A nanobody against ribosomal protein L7ae, mutation by mutation

The target, 50S ribosomal protein L7ae from Bacillota: MNKVTNLIQLAYRAGKVAKGDSLLVSIQKSQAKLVLVSSLCGQNRMKKIQDKCTYYNVPYIVVEPSVLDDVSYKKMSAIAIVDSGFAKAIIEKMKG

The starting nanobody: QVQLQESGGGLVQAGDSLRLSCAASGRTSSLNQMGWFRQAPGKEREFVAGIQLSDGSTHYADFVKGRFTISRDNVKNTVYLQMNSLKPEDTAVYYCAATKLRVPNPSVELYQYWGQGTQVTVSS

Co-folded model of the target and the binder:
Amino acid sequence: MNKVTNLIQLAYRAGKVAKGDSLLVSIQKSQAKLVLVSSLCGQNRMKKIQDKCTYYNVPYIVVEPSVLDDVSYKKMSAIAIVDSGFAKAIIEKMKG
Amino acid sequence: QVQLQESGGGLVQAGDSLRLSCAASGRTSSLNQMGWFRQAPGKEREFVAGIQLSDGSTHYADFVKGRFTISRDNVKNTVYLQMNSLKPEDTAVYYCAATKLRVPNPSVELYQYWGQGTQVTVSS
Repeated sequence: MNKVTNLIQLAYRAGKVAKGDSLLVSIQKSQAKLVLVSSLCGQNRMKKIQDKCTYYNVPYIVVEPSVLDDVSYKKMSAIAIVDSGFAKAIIEKMKG
Repeated sequence: QVQLQESGGGLVQAGDSLRLSCAASGRTSSLNQMGWFRQAPGKEREFVAGIQLSDGSTHYADFVKGRFTISRDNVKNTVYLQMNSLKPEDTAVYYCAATKLRVPNPSVELYQYWGQGTQVTVSS
């Protein structure tokens, strides 16, 4: 829902979102506290991210593309939230 | 809104099999994933196996190594954990869990509903 995207937008503006090449590094360095992947993410990329999240015990949720589309002007198929407070808030909002 | 009830636990010998069942009731149509976790004394609750309710796809923790199989009966809203070749290390309370979230590598904090747990004890 829009409230989830708003929390992600706040995390993004606070510099607490890892994306692109830095996403996998954030998982490996234990910085990532939650990973969100669009359901439209390519299967190879999705599997790579999923394997890393499993190995490093990072929570990982597949979301509808609309959750990520409005976070920034750049299209993002996957992001990591690198702040435990934002990650917890996002998880709780998604649970409803 | 969703209640989960486990059954099938007990005391068995190493090498034996057990089948755990988890019946879901209430507002089950919103659920996307069900699974099994376990917790041994002094340890944190850990993921065992999960099944996506939309397409039946399954995911297993590495320690399972083909010994356990998760399955479901959509008519009865029931999932099963068939546990073969049990080892003393499998001794734990086994919990059924469910969530509306799409969690292909499920973590404890992503599950919304939990059963009371069923004890599995494997003697050497």

The site centres on a target strand formed by Tyr60, Ile61 and Val62, with loop residues Val58 and Pro59 leading into it. Helical residues Gln50, Cys53 and Thr54 lie on one side, and Ile91, Met94 and Lys95 on the other. The starting nanobody meets this surface with its CDR3 loop, between Lys100 and Gln112. Numbering runs sequentially along each chain and follows no antibody scheme.

Every structure and outcome here comes from a prediction model, and no binding has been measured. Each mutant is a change to the nanobody, compared with the baseline, the best design up to that point.

The first mutant has asparagine in place of Gln33 in CDR1, aspartate in place of Ser57 in CDR2 and isoleucine in place of Val103 in CDR3. It ranks better and becomes the baseline. Positions 33 and 57 have no stable contact before or after, and Ile103 only grazes the target's Tyr60 and Ile61, as valine does. The contacts do not explain the gain.

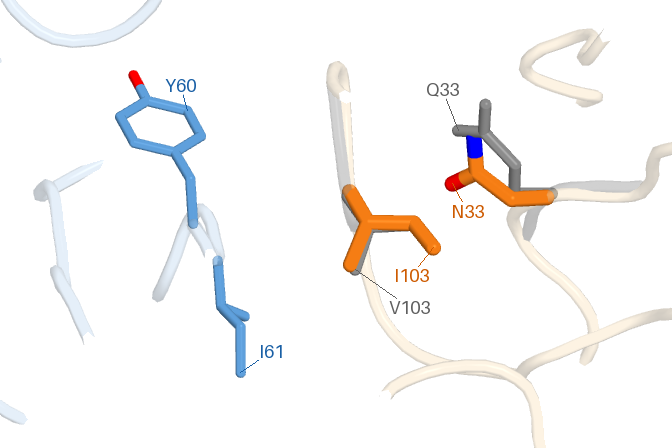
Isoleucine in place of Val103 and asparagine in place of Gln33, with old side chains gray, new ones orange and the target's Tyr60 and Ile61 blue. The close-ups each come from a single predicted structure, whose polar contacts are dashed; the discussion ignores those that don't recur across predictions.

Isoleucine in place of Lys100 is predicted to be very harmful. Lysine rests against the target's Lys95 and hydrogen bonds to its backbone. Isoleucine lies against the target's Ile61 and Met94, and the nanobody sits differently. A hydrophobic side chain here may compete for the patch that the nanobody's Leu101 normally covers.

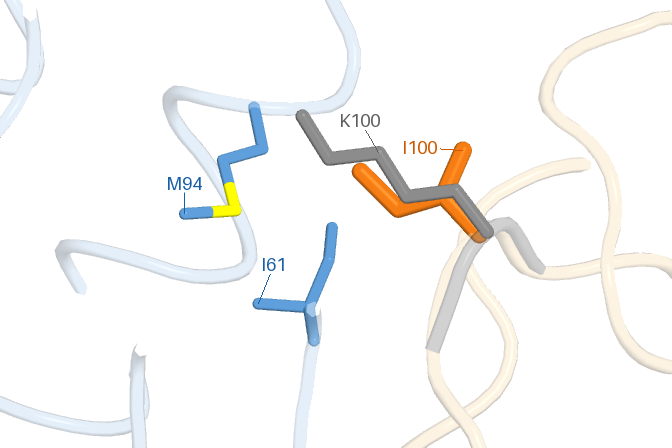
Isoleucine in place of Lys100 near the target's Ile61 and Met94, with the old binder superposed on the new pose.

With isoleucine in place of Val108, computed binding goes up, and the mutation joins the baseline. Neither side chain keeps in contact with the target. The extra carbon may help support the CDR3 loop, but the interface offers no direct explanation.

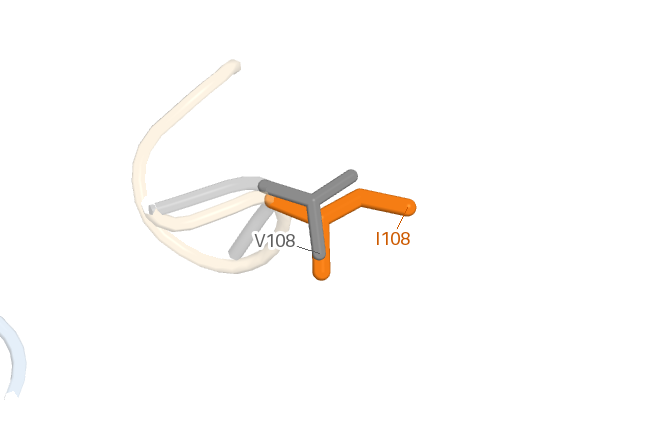
Isoleucine in place of Val108, with no target residue near enough to draw.

Leucine in place of Tyr111 is predicted to be harmless, and the baseline stays as it is. Tyrosine only brushes the target's Lys95, whereas leucine hydrogen bonds to it through its own backbone. The nanobody's Asn105 also gains contact with the target's Thr54. These additions bring no clear benefit, and the aromatic ring appears dispensable.

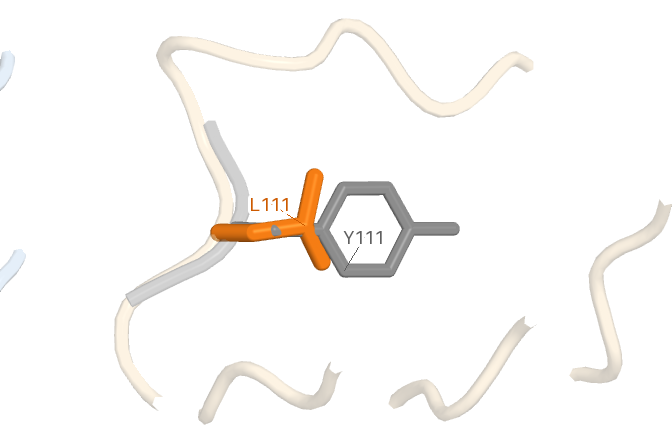
Leucine in place of Tyr111, with no target residue within drawing range.

A mutant with arginine in place of Gln52 and proline in place of Ser107 ranks far worse. In the baseline, Gln52 in CDR2 has no lasting contact, and Ser107 lies against the target's Pro59. The model cannot place the mutant reliably, so there are no new contacts to compare.

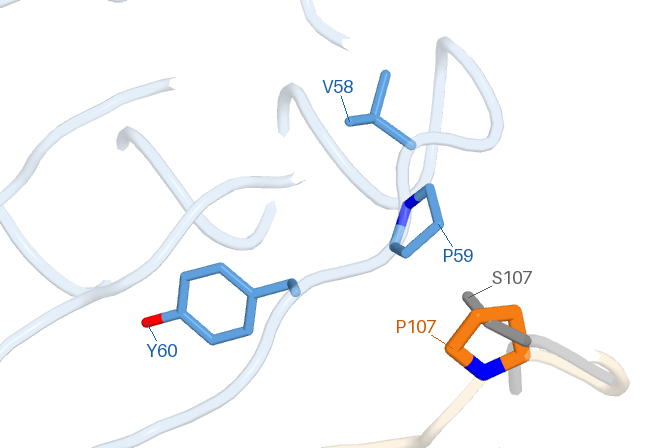
Proline in place of Ser107, superposed on the earlier pose beside the target's Val58, Pro59 and Tyr60.

Proline in place of Ser107, taken alone, also makes the nanobody much less likely to bind, by the model. Again no dependable pose emerges, so this mutation is enough to cause a large loss. Proline restricts the backbone and removes its amide hydrogen, which this version of the loop may be unable to accommodate beside the target's Pro59.

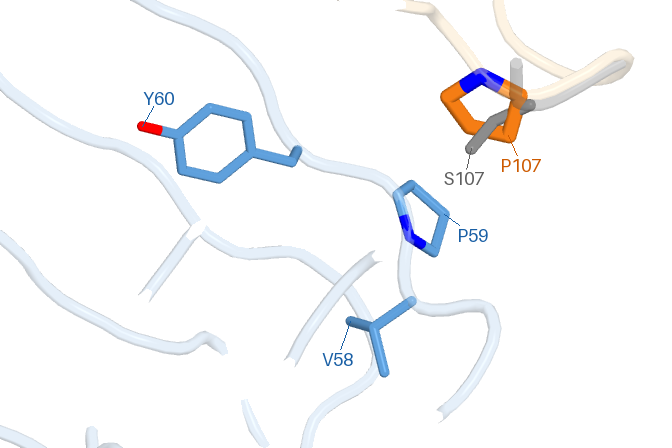
Proline in place of Ser107 near the target's Val58, Pro59 and Tyr60, overlaid on the earlier pose.

Combining arginine in place of Gln52, alanine in place of Pro104 and proline in place of Ser107 gives far lower predicted affinity. The nanobody takes a different pose. Where Pro104 covers the target's Gln50, Tyr60 and Val62, alanine merely skims the target's Asn57. Position 107 loses the target's Pro59, and position 52 still has no stable contact.

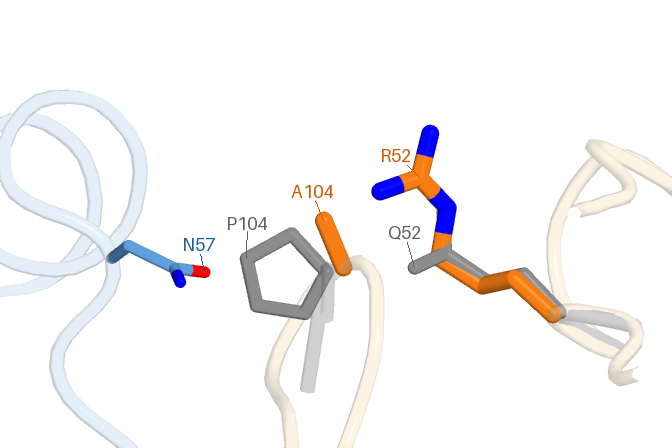
Alanine in place of Pro104 and arginine in place of Gln52, with the target's Asn57 and the old binder superposed on the new pose.

Arginine in place of Lys100, tyrosine in place of Pro106 and leucine in place of Tyr111 are together predicted to be helpful, and all three enter the baseline. Arg100 still rests on the target's Lys95, but its hydrogen bond goes to the backbone of neighbouring Met94. Leu111 again bonds to Lys95 through its backbone, and position 106 stays clear of the target. Since leucine alone is neutral, the gain probably involves the arginine's reach, a freer backbone at 106, or the combination.

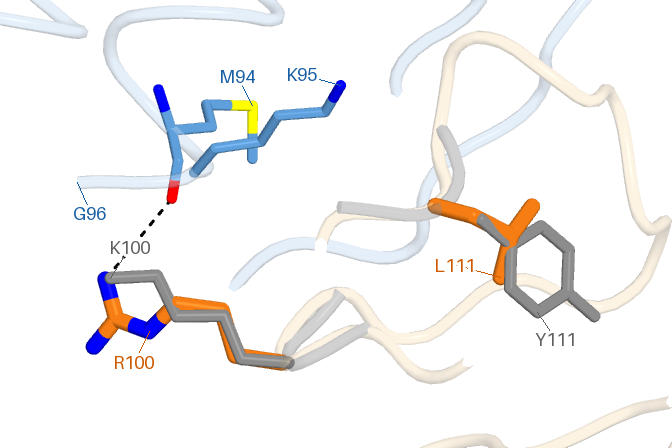
Arginine in place of Lys100 and leucine in place of Tyr111, with the target's Met94, Lys95 and Gly96.

With glutamine in place of Ile103, alanine in place of Pro104 and valine in place of Leu110, computed binding drops sharply. Leucine spans the target's Pro59, Ile61 and Ile91, while the shorter valine reaches only Ile61. Ala104 makes just glancing contact with the strand. Gln103 now lies against the target's Val62, and the nanobody's Arg102 no longer does. Asn105 gains contact with the target's Pro59 and hydrogen bonds to the Tyr60 backbone. Poorer hydrophobic coverage is a plausible cause, though no mutation is isolated.

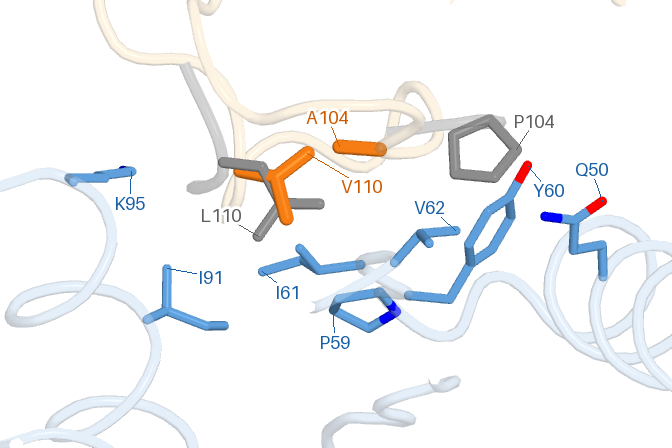
Valine in place of Leu110 and alanine in place of Pro104, with target residues including Gln50, Pro59, Tyr60, Ile61 and Ile91.

Glutamate in place of Arg100, alanine in place of Pro104 and serine in place of Gln112 leave predicted affinity about level, and the baseline stands. Positions 100 and 112 lose their hydrogen bonds to the target's Met94 and Lys95 backbone and only graze Lys95. Ala104 keeps the target's Gln50 and Tyr60 but loses Val62, while Asn105 gains a bond to the Tyr60 backbone. The lost bonds seem either modest in value or offset by the other changes.

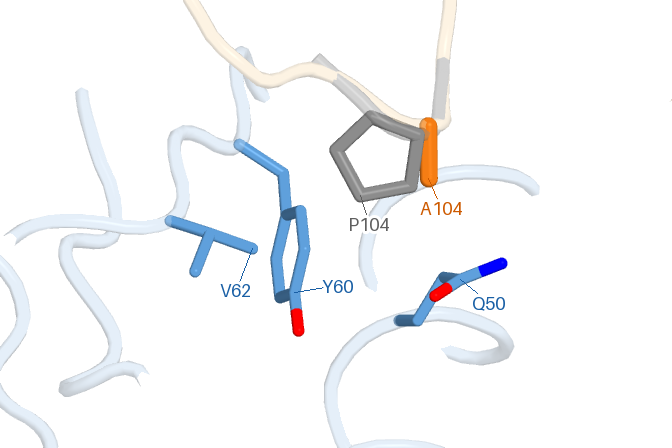
Alanine in place of Pro104, with the target's Gln50, Tyr60 and Val62.

Serine in place of Leu101 with threonine in place of Arg102 ranks far worse, and no reliable pose is found. In the baseline, Leu101 covers the target's Ile61 and Met94, and Arg102 lies along Val62, hydrogen bonded backbone to backbone. Small polar side chains would probably leave much of this hydrophobic surface uncovered, though either mutation could be responsible.

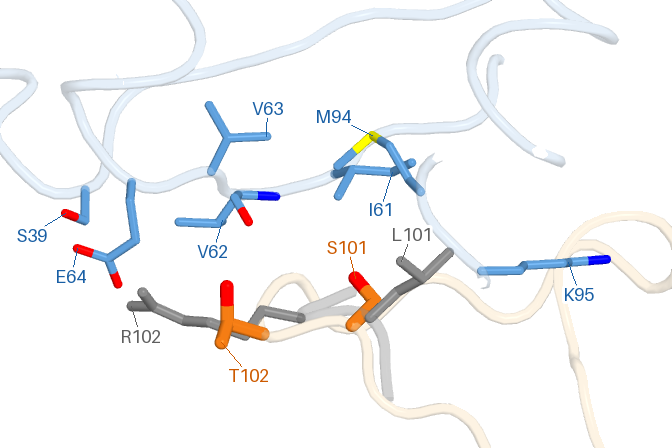
Serine in place of Leu101 and threonine in place of Arg102, overlaid on the earlier pose near the target's Ile61, Val62 and Met94.

Threonine in place of Arg100, arginine in place of Pro104 and glutamine in place of Glu109 are predicted to be harmless as a set, and are not carried forward. Thr100 loses the bond to the target's Met94 and only brushes Lys95. Arg104 covers the target's Gln50, Tyr60 and Val62 as proline does. Gln109 keeps glutamate's contact with Pro59 and its backbone bond to Lys95, and adds Ile91. Asn105 again bonds to the target's Tyr60 backbone. The model seems to accept quite different charges at these positions.

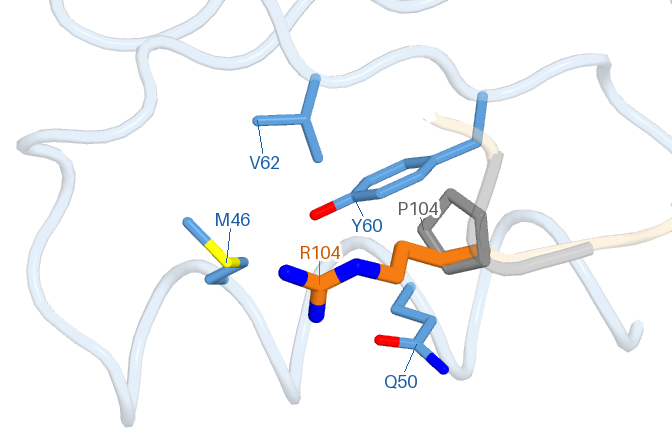
Arginine in place of Pro104, with the target's Met46, Gln50, Tyr60 and Val62.

With alanine in place of Pro104 and proline in place of Ser107, predicted affinity is higher, and this becomes the baseline. Ala104 holds the target's Gln50 and Tyr60 but gives up Val62, and Pro107 rests on Pro59 as serine does. Asn105 gains the bond to the target's Tyr60 backbone, though mutants that rank no better have it too.

The same pair appears in a much poorer earlier mutant, which also carries Arg52 and lacks Arg100, Tyr106 and Leu111. One reading is that the loop accepts proline at 107 once the neighbouring Pro106 is gone, but no mutant tests that alone.

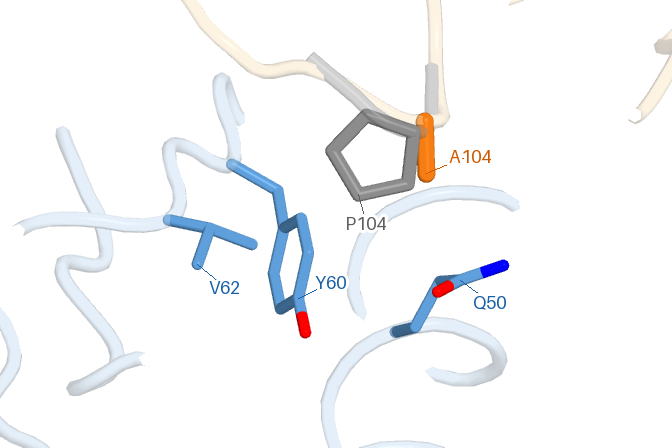
Alanine in place of Pro104 beside the target's Gln50, Tyr60 and Val62.

Arginine in place of Leu111 sends computed binding far down. Leucine only grazes the target's Lys95 in this baseline, while arginine bonds to it through its backbone. The Ala104 backbone also gains bonds to the target's Gln50 and Tyr60, but Leu101 loses contact with the target's Ile61. That lost packing, or a positive charge near Lys95, may outweigh the added hydrogen bonds.

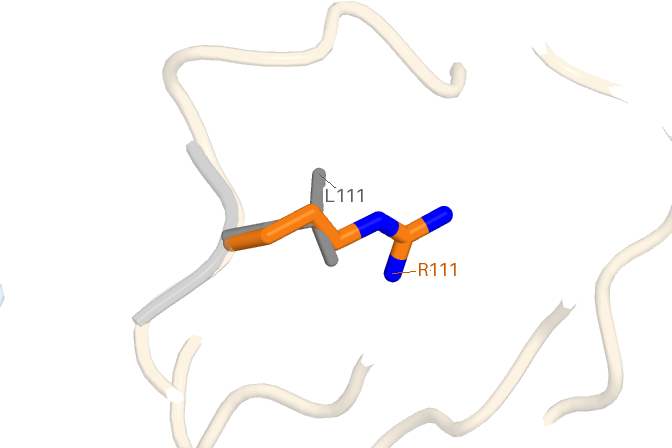
Arginine in place of Leu111, with no target residue close enough to show.

Tyrosine in place of Leu101 together with tyrosine in place of Asn105 is predicted to be very harmful, and leaves the pose uncertain. Leu101 fits against the target's Ile61, Met94 and Lys95, and Asn105 hydrogen bonds to the backbone of Val58 and Tyr60. A bulky ring may crowd the first site and is unlikely to reproduce the amide's bonds at the second.

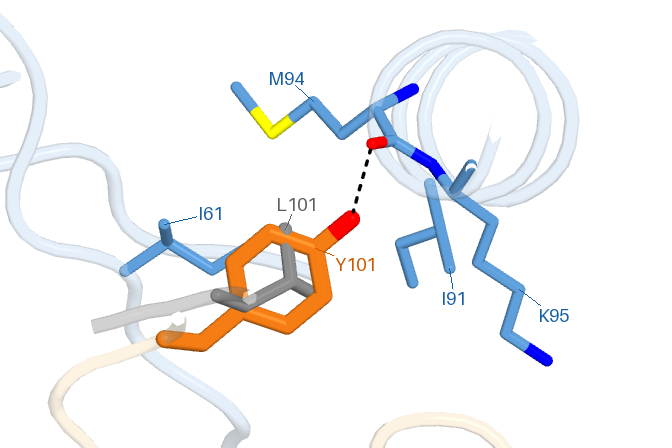
Tyrosine in place of Leu101, with the target's Ile61, Ile91, Met94 and Lys95.

Leucine in place of Asn105 and isoleucine in place of Leu110 make the nanobody far less likely to bind, by the model, which settles on no convincing pose. Leucine is close to asparagine in size, but its side chain cannot hydrogen bond to the target's Val58 and Tyr60 backbone. Isoleucine branches nearer the backbone than leucine and may fit Pro59, Ile61 and Ile91 less well. The two effects cannot be separated.

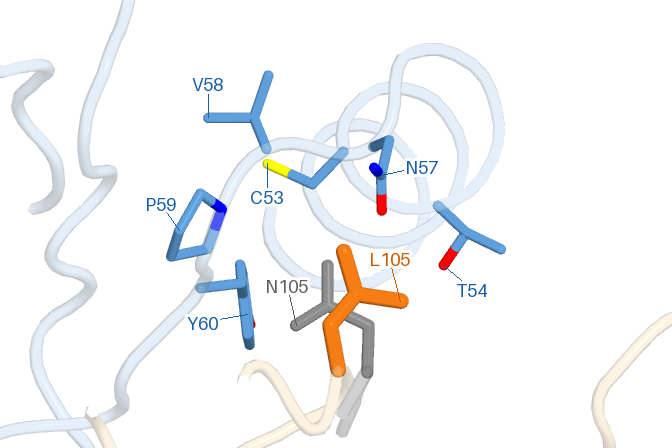
Leucine in place of Asn105, with target residues including Cys53, Thr54, Val58 and Tyr60.

A mutant with glutamate in place of Arg102, valine in place of Ile103 and threonine in place of Ala104 ranks far worse. Glu102 keeps both the packing and the backbone pairing with the target's Val62, and position 103 remains marginal. Thr104 only skims the target's Gln50 and Tyr60, which alanine sits against. That looser fit or the charge reversal at 102 may matter, but the contacts change little for so large a loss.

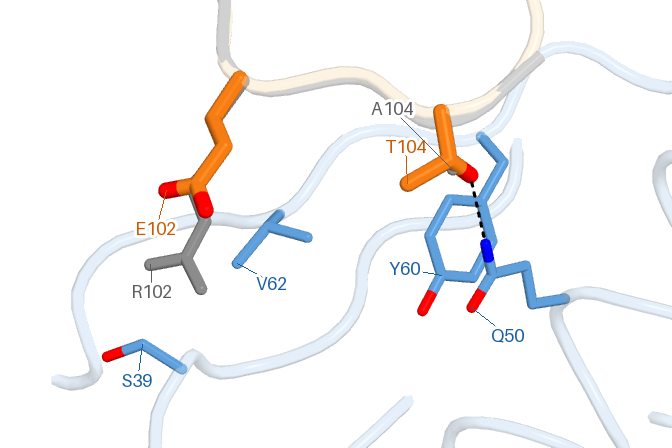
Glutamate in place of Arg102 and threonine in place of Ala104, with the target's Ser39, Gln50, Tyr60 and Val62.

With valine in place of Met34, lysine in place of Arg100 and phenylalanine in place of Leu111, predicted affinity is lower. Position 34 in CDR1 stays away from the target, position 100 still rests on the target's Lys95, and position 111 still only brushes it. The unchanged contacts leave the decline unexplained.

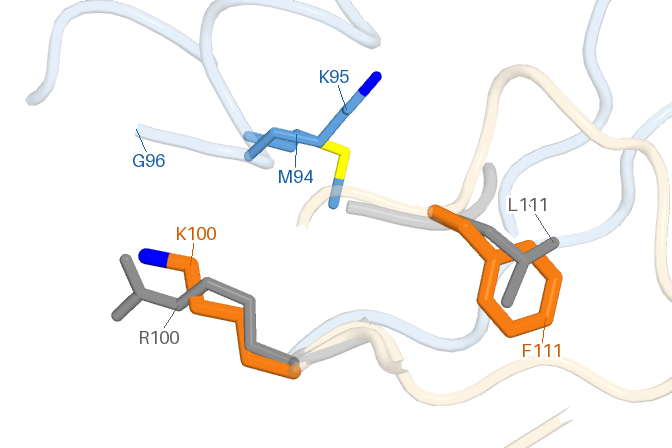
Lysine in place of Arg100 and phenylalanine in place of Leu111, with the target's Met94, Lys95 and Gly96.

Phenylalanine in place of Arg102 with tyrosine in place of Ala104 is predicted to be harmful. Phe102 retains the backbone pairing and packing with the target's Val62, and Tyr104 meets Gln50 and Tyr60 as alanine does. The rings add bulk without reaching new partners, but the contacts give no clear reason for the loss.

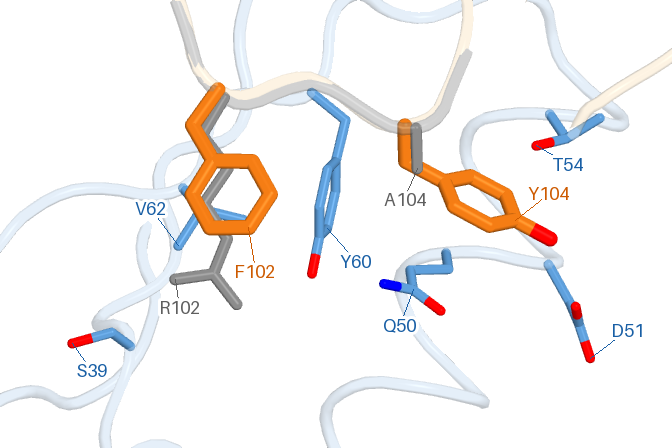
Phenylalanine in place of Arg102 and tyrosine in place of Ala104, with target residues including Gln50, Tyr60 and Val62.

The best design overall is the baseline reached with Ala104 and Pro107, which also carries Asn33, Asp57, Arg100, Ile103, Tyr106, Ile108 and Leu111. It ranks far better than the start, and the model is confident of its interface.

Its sequence: QVQLQESGGGLVQAGDSLRLSCAASGRTSSLNNMGWFRQAPGKEREFVAGIQLSDGDTHYADFVKGRFTISRDNVKNTVYLQMNSLKPEDTAVYYCAATRLRIANYPIELLQYWGQGTQVTVSS

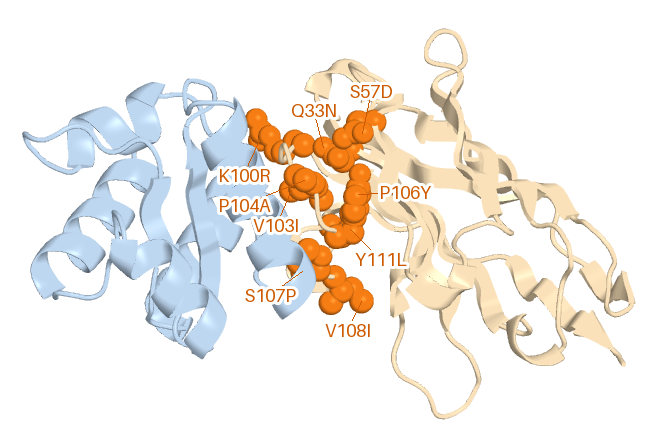
The final complex, with the target pale blue, the nanobody pale orange and side chains that differ from the start as orange spheres.

The predictions favor a CDR3 that covers the target's hydrophobic patch and hydrogen bonds to the backbone along its strand. They favor leucine at 101, against the target's Ile61 and Met94, and leucine at 110, across Pro59, Ile61 and Ile91. Asparagine at 105 supplies a small amide for the backbone of the target's Val58 and Tyr60, and arginine at 102 lies along Val62, paired backbone to backbone. Every mutant that alters one of these four positions ranks worse, although each carries other mutations too.

Around this core, the model prefers alanine at 104, against the target's Gln50 and Tyr60, together with proline at 107, against Pro59, in the loop that already has Arg100, Tyr106 and Leu111. Near the target's Lys95, positions 100, 109 and 112 accept some other polar side chains. Isoleucine is favored at 108 despite having no stable target contact.

The clearest things to avoid are isoleucine at 100, arginine at 111 and proline at 107 added alone to the earlier loop. Extra hydrogen bonds are a poor guide, since the mutants that gain them while losing hydrophobic coverage at 101 or 110 are predicted to bind far less well.